# Reshaping an antibody against a HemN C-terminal domain

The antibody covers a largely helical surface of a HemN C-terminal domain-containing protein from Oscillospiraceae. One helix presents acidic residues followed by a hydrophobic ridge, a short loop comes next, and another helix offers an arginine and a tyrosine.

Target sequence: MSLTMLEEKTCSVFDIINSYNGITIEELIDNLNSKYADSFFFNAHVTLDDLIETNVLIGRLKIDNGCIFITERGKQYLNTLK

Starting antibody Fv: VH: EVQLLESGGDLIQPGGSLRLSCAASGVILSDYFMSWVRQAPGKGLEWVSIIASETITGYADSVKGRFTISRDNSKNTLYLQMHSLRAEDTAVYYCARLNSDAYMDVWGKGTTVTVSS VL: DIVMTQSPSFLSASVGDRVTITCRASQGIDNDLAWYQQKPGKAPKLLIQAASTLQSGVPSRFSGSGSGTEFTLTISSLQPEDFATYYCQQDYGLPFTFGQGTKVEIK

Backbone model:
């Protein structure tokens, strides 16, 4: 199975969100920086914001009280990437 | 009963500006994502824009930078501010409510925008 | 953008006929597909979400199937009120995109 760069980024972001019951954007960034210290996810704040917002709009993520959650639709999608 | 009612469509010259409104009743708009979808005369449906919150919005490439989706929760009303209108923006504009699974389950009746010299 | 292609674009049928409309996606979209019905001068009406989930109040003669890139809408016994244009739509990614429509007319 071969993933695109966007699919790899999405899988990494969703895995982190899925391991929490709600995570703030700042906590998510800290997790990504700790896990990926190089160009794979090099300070992609603009790209990360776009990724999160797009996936909220299509129902894979939700934001409640400043925390990001993965939805059942998001879990289904994450499973297709593994 | 949930109802969406669009207004503000008009005949306007290219380069003009127009603001569409979508008044909701029977539903609190801030509980839902909302979208604009348009349909040119005799053509199919084209997604235009979506709003999840005041800071989370999306746009079709053909309207980015020209159209702005917004809502006023105190008036329970969705808006589409359109600038730099072009002939290809001529269409019936529908507002639609998204359910929790991101499907458009309630539609307004539409308002007609005609951009012509 | 994900291109949605419907076939046929036009279909002539009689009351009581079984009607099948096909929608193809230009890439895999899992089951993230909706079907809408639109009558002349009216807004679209959501019939089916998630490829196969019938909306409340939609007659059971409508059904949807498929996943990935190939999807079908079936009307098991066409009724007079079913003469309309049908659209598929993907919500797998932005921009949301619709098929070009299938007009179902009386034979």
């Amino acid at each position: 199975m071969s993933l695109t760069m966007l699919e790899e980024k999405t899988c990494s972001v969703f895995d982190i969100i899925n391991s929490y019951n709600g995570i703030t954007i700042e906590e998510l960034i800290d997790n990504l920086n700790s896990k990926y210290a190089d160009s794979f996810f090099f300070n992609a704040h603009v790209t990360l914001d776009d990724l999160i917002e797009t996936n909220v709009l299509i129902g894979r993520l939700k934001i409640d009280n400043g925390c990001i959650f993965i939805t059942e639709r998001g879990k289904q999608y994450l499973n297709t990437l593994k | 009963e949930v109802q969406l009612l669009e207004s503000g469509g008009d005949l306007i010259q290219p380069g003009g500006s127009l603001r569409l409104s979508c008044a909701a009743s029977g539903v609190i708009l801030s509980d839902y994502f909302m979208s604009w979808v348009r349909q040119a005369p005799g053509k199919g449906l084209e997604w235009v824009s979506i709003i999840a919150s005041e800071t989370i919005t999306g746009y079709a490439d053909s309207v980015k930078g020209r159209f702005t989706i917004s809502r006023d929760n105190s008036k329970n009303t969705l808006y589409l501010q359109m600038h730099s209108l072009r002939a290809e923006d001529t269409a019936v504009y529908y507002c639609a409510r998204l359910n929790s699974d991101a499907y458009m389950d309630v539609w307004g009746k539409g308002t007609t925008v005609t951009v012509s010299s | 953008d994900i291109v949605m292609t419907q076939s046929p674009s036009f279909l002539s049928a009689s009351v009581g006929d079984r009607v099948t409309i096909t929608c193809r996606a230009s890439q895999g979209i899992d089951n993230d597909l909706a079907w809408y019905q639109q009558k002349p001068g009216k807004a679209p009406k959501l019939l089916i979400q998630a490829a196969s989930t019938l909306q409340s109040g939609v007659p059971s003669r409508f059904s949807g199937s498929g996943s990935g890139t190939e999807f079908t809408l079936t009307i098991s016994s066409l009724q007079p009120e079913d003469f309309a244009t049908y659209y598929c739509q993907q919500d797998y990614g932005l921009p949301f995109t619709f098929g070009q429509g299938t007009k179902v007319e009386i034979k």

No binding experiment lies behind what follows; structures and outcomes are all predictions. Antibody residues carry HC (heavy chain) or LC (light chain), and unprefixed residues are the target's. Numbering runs sequentially along each chain rather than by an antibody scheme. Each mutant is made from, and compared with, the best design so far, called the reference.

## HC T55->R/I56->R/G58->L

In CDR-H2, HC I56 rests against E53 and L57, while HC T55 grazes E53 and HC G58 grazes L57. The triple mutant comes out behind in the prediction. It has no reliable pose; losing the isoleucine's packing may matter, but the replacements cannot be separated.

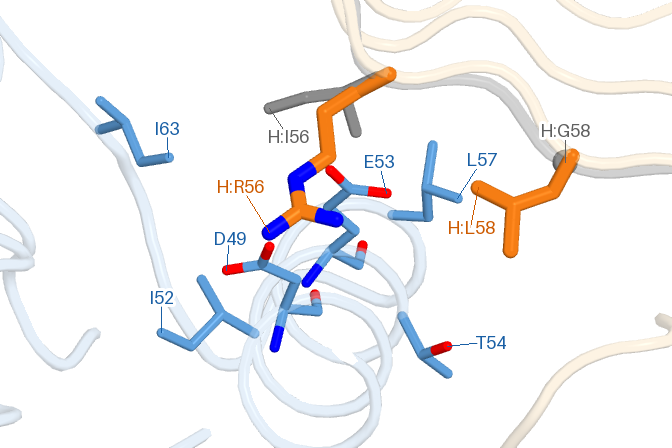
HC I56->R/G58->L laid onto the reference pose near E53, T54 and L57, with old side chains gray, new ones orange and target residues blue. Here and below, any dashes link polar atoms that lie close in one sampled model; some don't hold up in repeat predictions, and the text doesn't count them.

## HC G58->Y

Here the glycine at the edge of L57 is replaced alone. The result is a predicted loss. The antibody cannot be placed with confidence, so I can only suspect that a rigid ring fits poorly beside the helix.

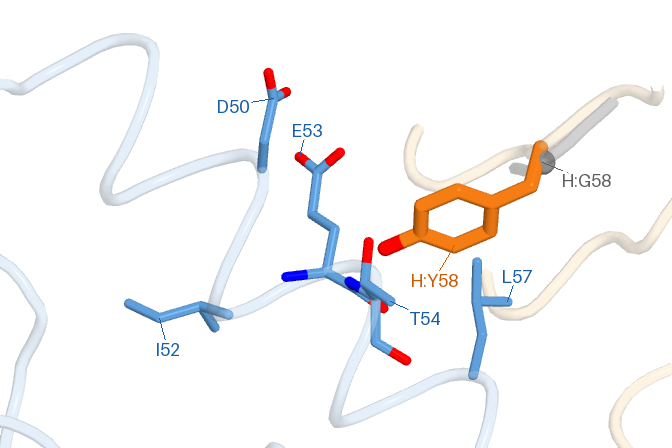
HC G58->Y laid onto the reference pose beside D50, E53 and L57.

## HC D101->G

HC D101, in CDR-H3, makes a backbone hydrogen bond to R73. Glycine is disfavored by the calculation, and no dependable pose emerges. It could in principle make the same bond, so the aspartate may contribute through charge or loop shape.

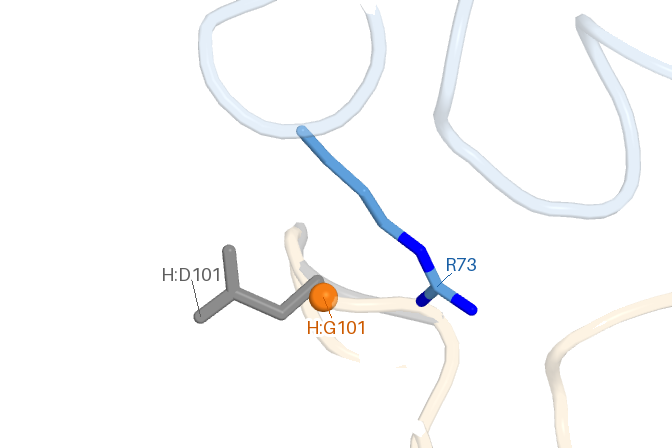
HC D101->G laid onto the reference pose next to R73.

## LC D30->N

LC D30 sits at the rim in CDR-L1, brushing Y77 and T80. Asparagine brings a large predicted gain and is carried into the new reference. Its own contacts stay light, now including Q76, while HC Y103 gains a hydrogen bond to R73. Shedding a charge that has no salt-bridge partner may help, though the contacts hardly explain so large an effect.

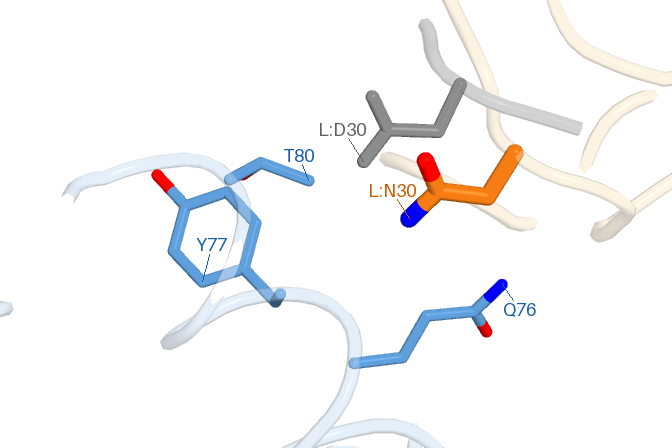
LC D30->N with Q76, Y77 and T80.

## LC D91->Q

In CDR-L3, LC D91 holds R73 through a salt bridge and a backbone hydrogen bond. With glutamine, the modelled interaction gets weaker. Both bonds disappear, leaving glancing contact with I58 and R73. The longer, neutral side chain probably cannot meet the arginine in the same geometry.

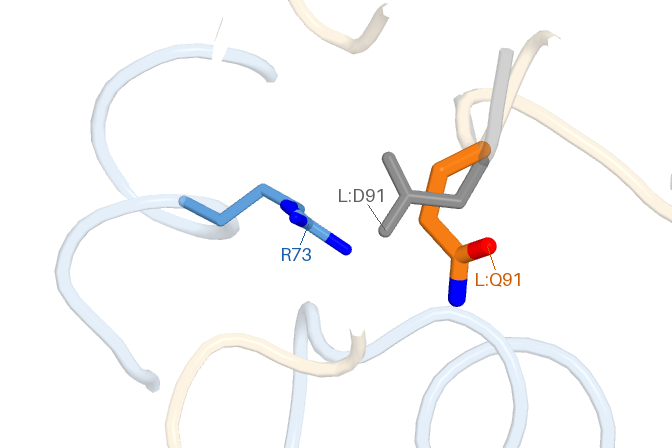
LC D91->Q beside R73.

## LC D32->A

LC D32, in CDR-L1, lies against R73 and also forms a salt bridge with it. The alanine mutant is predicted to bind far more weakly. Its methyl group scarcely reaches R73, which suggests that this charge pair and its packing are a mainstay of the interface.

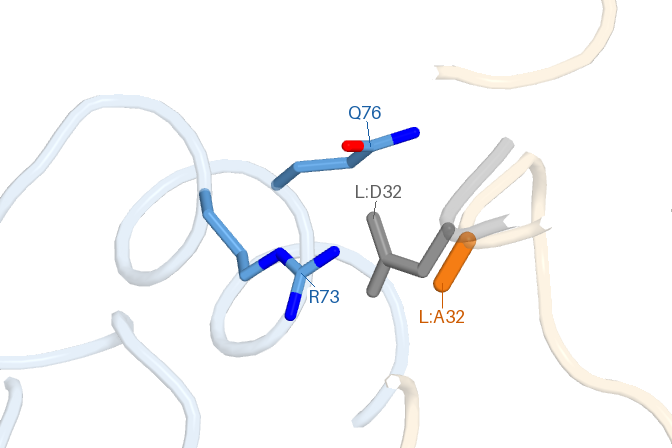
LC D32->A with R73 and Q76.

## HC I56->V/G58->D and LC F96->L

All three positions face the ridge helix: HC I56 covers E53 and L57, HC G58 skims L57, and LC F96 leans on I58. The mutant falls far behind in the prediction, without a trustworthy pose. Smaller hydrophobic side chains and an acid near E53 are both plausible causes, but neither is isolated.

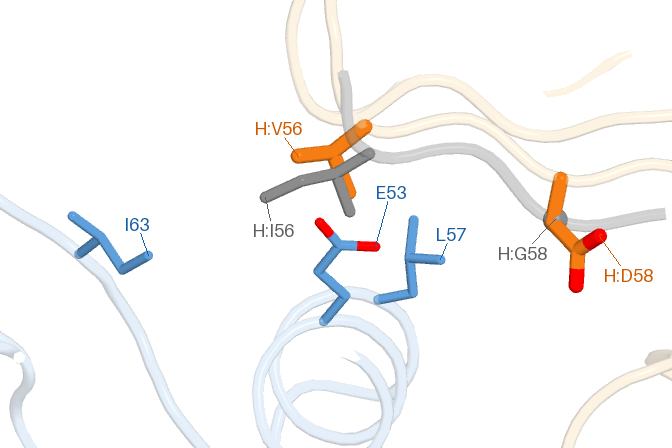
HC I56->V/G58->D near E53, L57 and I63.

## HC F33->K

The ring of HC F33, in CDR-H1, lies over V56 and L57. Lysine is favored by the calculation and joins the reference. It still contacts L57, presumably through its methylene groups. HC I56 now reaches V56 and HC A102 settles against I58, while the HC Y103 bond to R73 is lost. A flexible chain may let its neighbors close around the ridge.

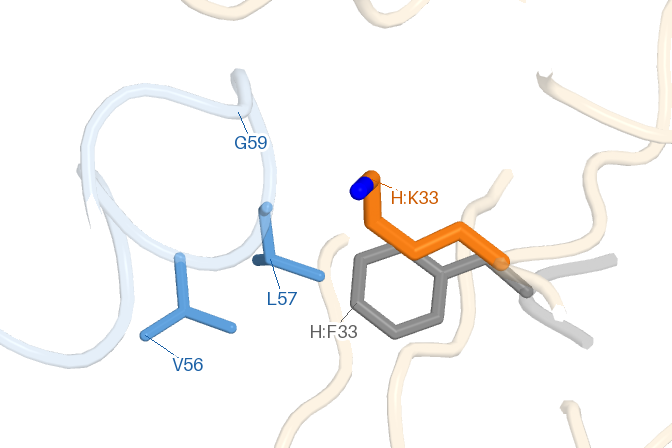
HC F33->K with V56, L57 and G59.

## LC G93->S

LC G93, in CDR-L3, makes only marginal contact with I58. Serine leaves the prediction essentially unchanged, and the glycine stays. The new residue has no persistent target contact, so the position appears to contribute little directly.

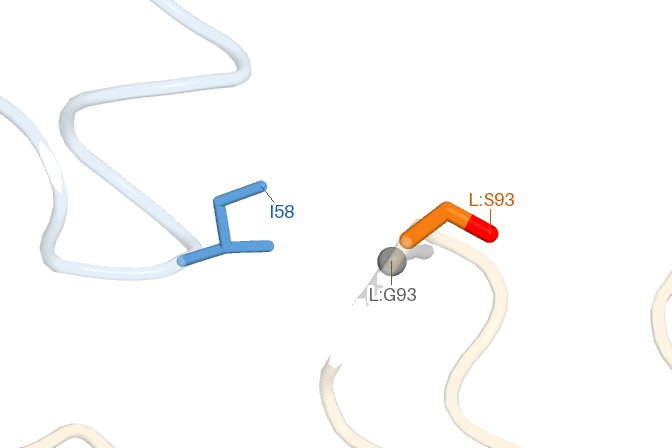
LC G93->S near I58.

## HC T55->R/S100->P and LC Y92->L

HC T55 and HC S100 just reach E53 and G59, respectively, whereas LC Y92 packs against Y77 and makes a backbone hydrogen bond to R60. Together the replacements give a large predicted loss. All these contacts survive, so they do not explain it. Proline might strain CDR-H3, or leucine might be a poor substitute for the ring.

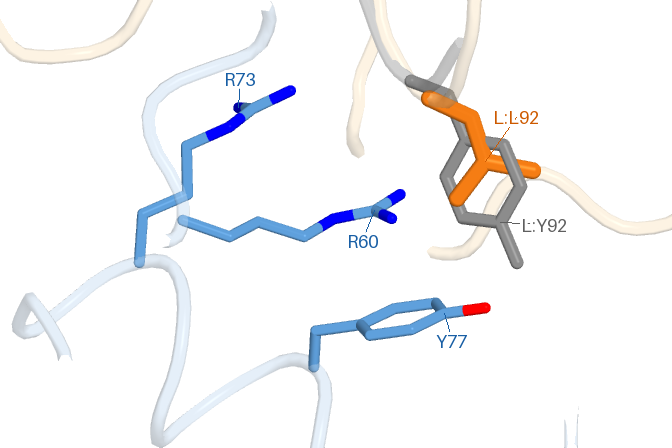
LC Y92->L among R60, R73 and Y77.

## LC Y92->Q

This mutant changes only the CDR-L3 tyrosine that engages R60 and Y77. It is predicted to bind more weakly. Glutamine keeps the backbone bond to R60 but gives up the packing with Y77, which argues that the aromatic side chain does useful work.

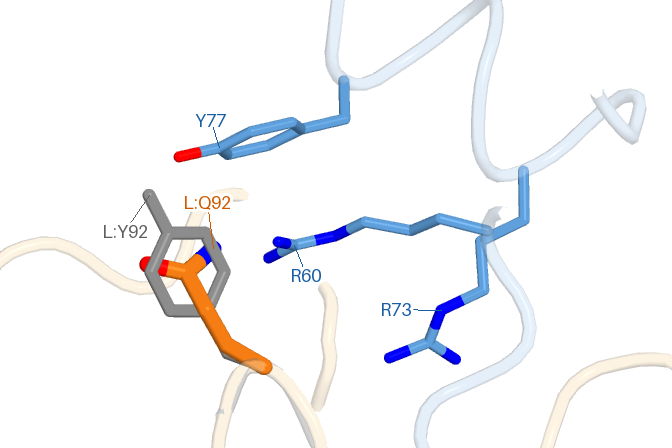
LC Y92->Q with R60, R73 and Y77.

## HC D101->F

The CDR-H3 aspartate with a backbone bond to R73 now becomes phenylalanine. The modelled interaction gets much weaker, although that bond remains. Taken with the glycine mutant, this points to the side chain: a small acid probably suits the surroundings of R73 or supports the loop.

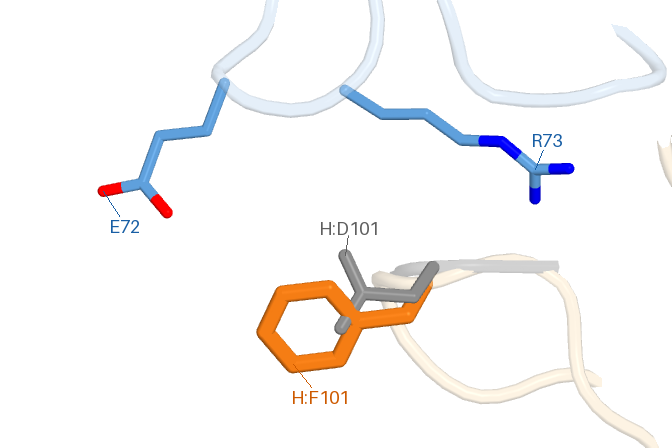
HC D101->F beside E72 and R73.

## HC I28->T

HC I28 lies in CDR-H1 with no lasting contact to the target. The calculation is indifferent to threonine, and the reference stands. The new side chain also stays clear of the target, as expected for a position outside the interface.

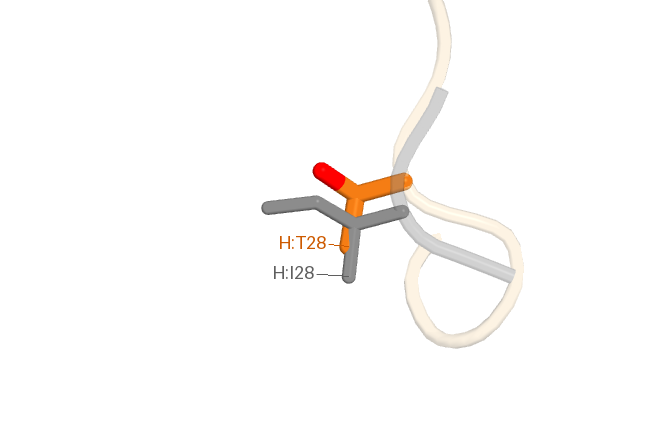
HC I28->T, with no target residue close enough to draw.

## HC I50->Q

HC I50, in CDR-H2, presses against L57. Glutamine comes out behind in the prediction. It still meets L57, but HC K33 trades its L57 packing for a hydrogen bond to the V56 backbone, and HC A102 leaves I58. HC Y103 regains its bond to R73. The added polar contacts apparently do not repay the lost hydrophobic fit.

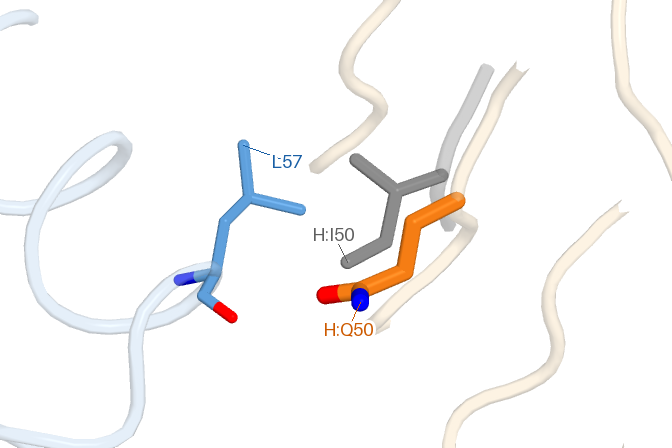
HC I50->Q against L57.

## HC K33->S

The lysine lying along L57 is shortened to serine. This is a predicted loss. Serine makes no sustained target contact, whereas both phenylalanine and lysine reach the ridge, so the position seems to need length.

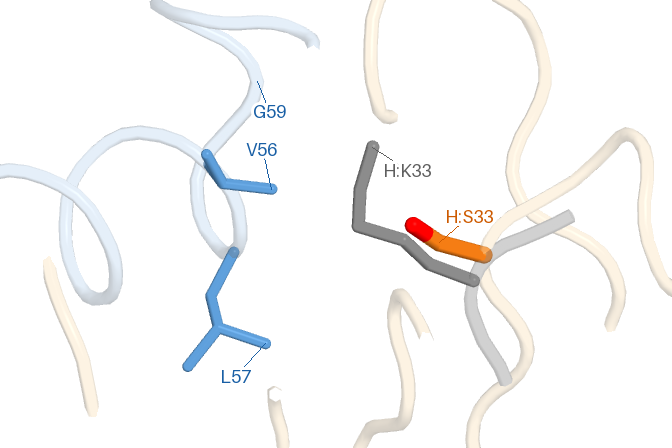
HC K33->S with V56, L57 and G59.

## HC G58->R/M104->F and LC D91->N

HC G58 only skims L57, HC M104 has no regular target contact, and LC D91 has its salt bridge and backbone bond to R73. The mutant is predicted to bind more tightly and becomes the reference, with all three replacements.

HC R58 forms salt bridges with D50 and E53 and lies against L57, while HC F104 stays off the target. LC N91 keeps the backbone bond to R73 and substitutes a hydrogen bond for the salt bridge, perhaps because asparagine, unlike glutamine, matches aspartate in length. HC I56 loses V56, and HC D101 loses its bond to R73. The new salt bridges are an attractive explanation, but no mutant tests the arginine alone.

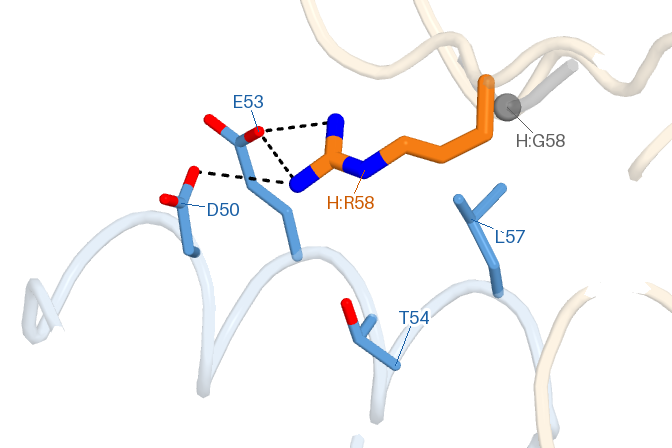
HC G58->R with D50, E53, T54 and L57.

## HC I56->V/L98->M/S100->T

HC I56 sits on E53 and L57; in CDR-H3, HC L98 brushes L57 and HC S100 brushes G59. These conservative replacements are strongly disfavored by the calculation. Their contacts persist and HC D101 even recovers its bond to R73, leaving the loss unexplained. Both mutants with valine at HC 56 fare badly, but each carries other changes.

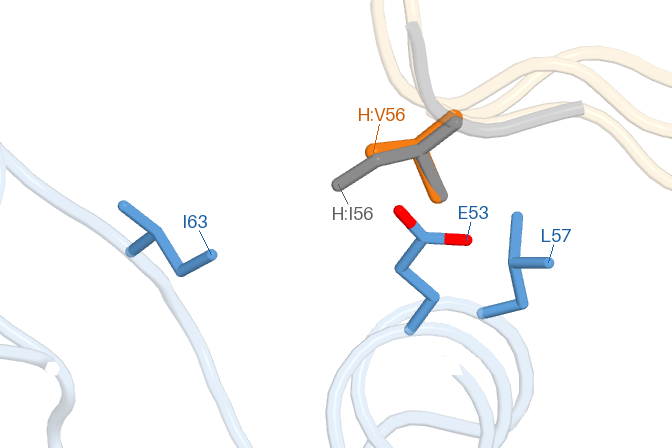
HC I56->V near E53, L57 and I63.

## HC A52->M and LC N91->W/Y92->H

HC A52 lightly touches V56 and L57, LC N91 hydrogen-bonds to R73, and LC Y92 engages R60 and Y77. The outcome is a large predicted loss, with no convincing pose. Tryptophan may crowd R73 and methionine the ridge, while histidine may cover Y77 less well; their shares are unknown.

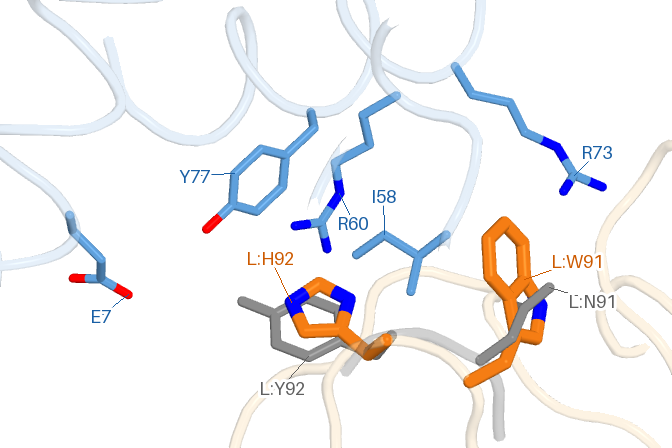
LC N91->W/Y92->H among I58, R60, R73 and Y77.

## The best design and what the target asks for

The best design carries HC F33->K/G58->R/M104->F and LC D30->N/D91->N. It comes out far ahead of the start in the prediction, with a confidently modelled interface.

Final sequence: VH: EVQLLESGGDLIQPGGSLRLSCAASGVILSDYKMSWVRQAPGKGLEWVSIIASETITRYADSVKGRFTISRDNSKNTLYLQMHSLRAEDTAVYYCARLNSDAYFDVWGKGTTVTVSS VL: DIVMTQSPSFLSASVGDRVTITCRASQGINNDLAWYQQKPGKAPKLLIQAASTLQSGVPSRFSGSGSGTEFTLTISSLQPEDFATYYCQQNYGLPFTFGQGTKVEIK

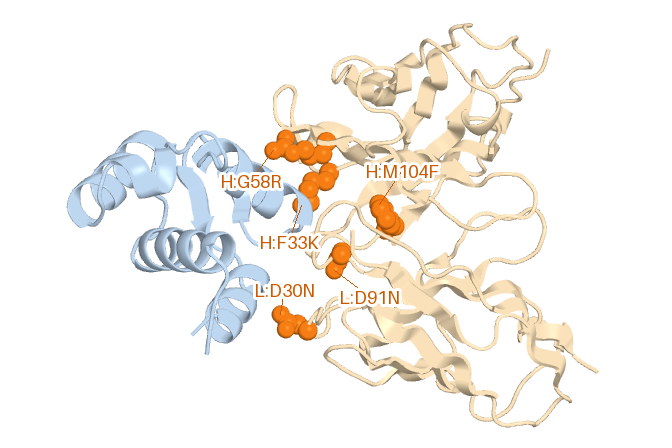
The whole final complex, with the target pale blue, the antibody pale orange and side chains that differ from the start as orange spheres.

The predictions favor close nonpolar cover for L57 and I58, supplied by HC I50, HC I56, HC A102, LC L94 and LC F96. At HC 33, a long, flexible lysine is preferred to phenylalanine or serine. Arginine at HC 58 complements the acidic D50 and E53, although its support comes only from a combined mutant.

Around R73, they favor an acid at LC 32, a short hydrogen-bonding aspartate or asparagine at LC 91, and aspartate at HC 101. Near Y77, they favor tyrosine at LC 92 and a neutral amide over an acid at LC 30.

The calculations advise against removing the LC 32 charge, making HC 50 or LC 92 a glutamine, lengthening LC 91, or putting an aromatic ring at HC 58 or HC 101. Even conservative replacements around the ridge can, in combination, carry a large predicted cost.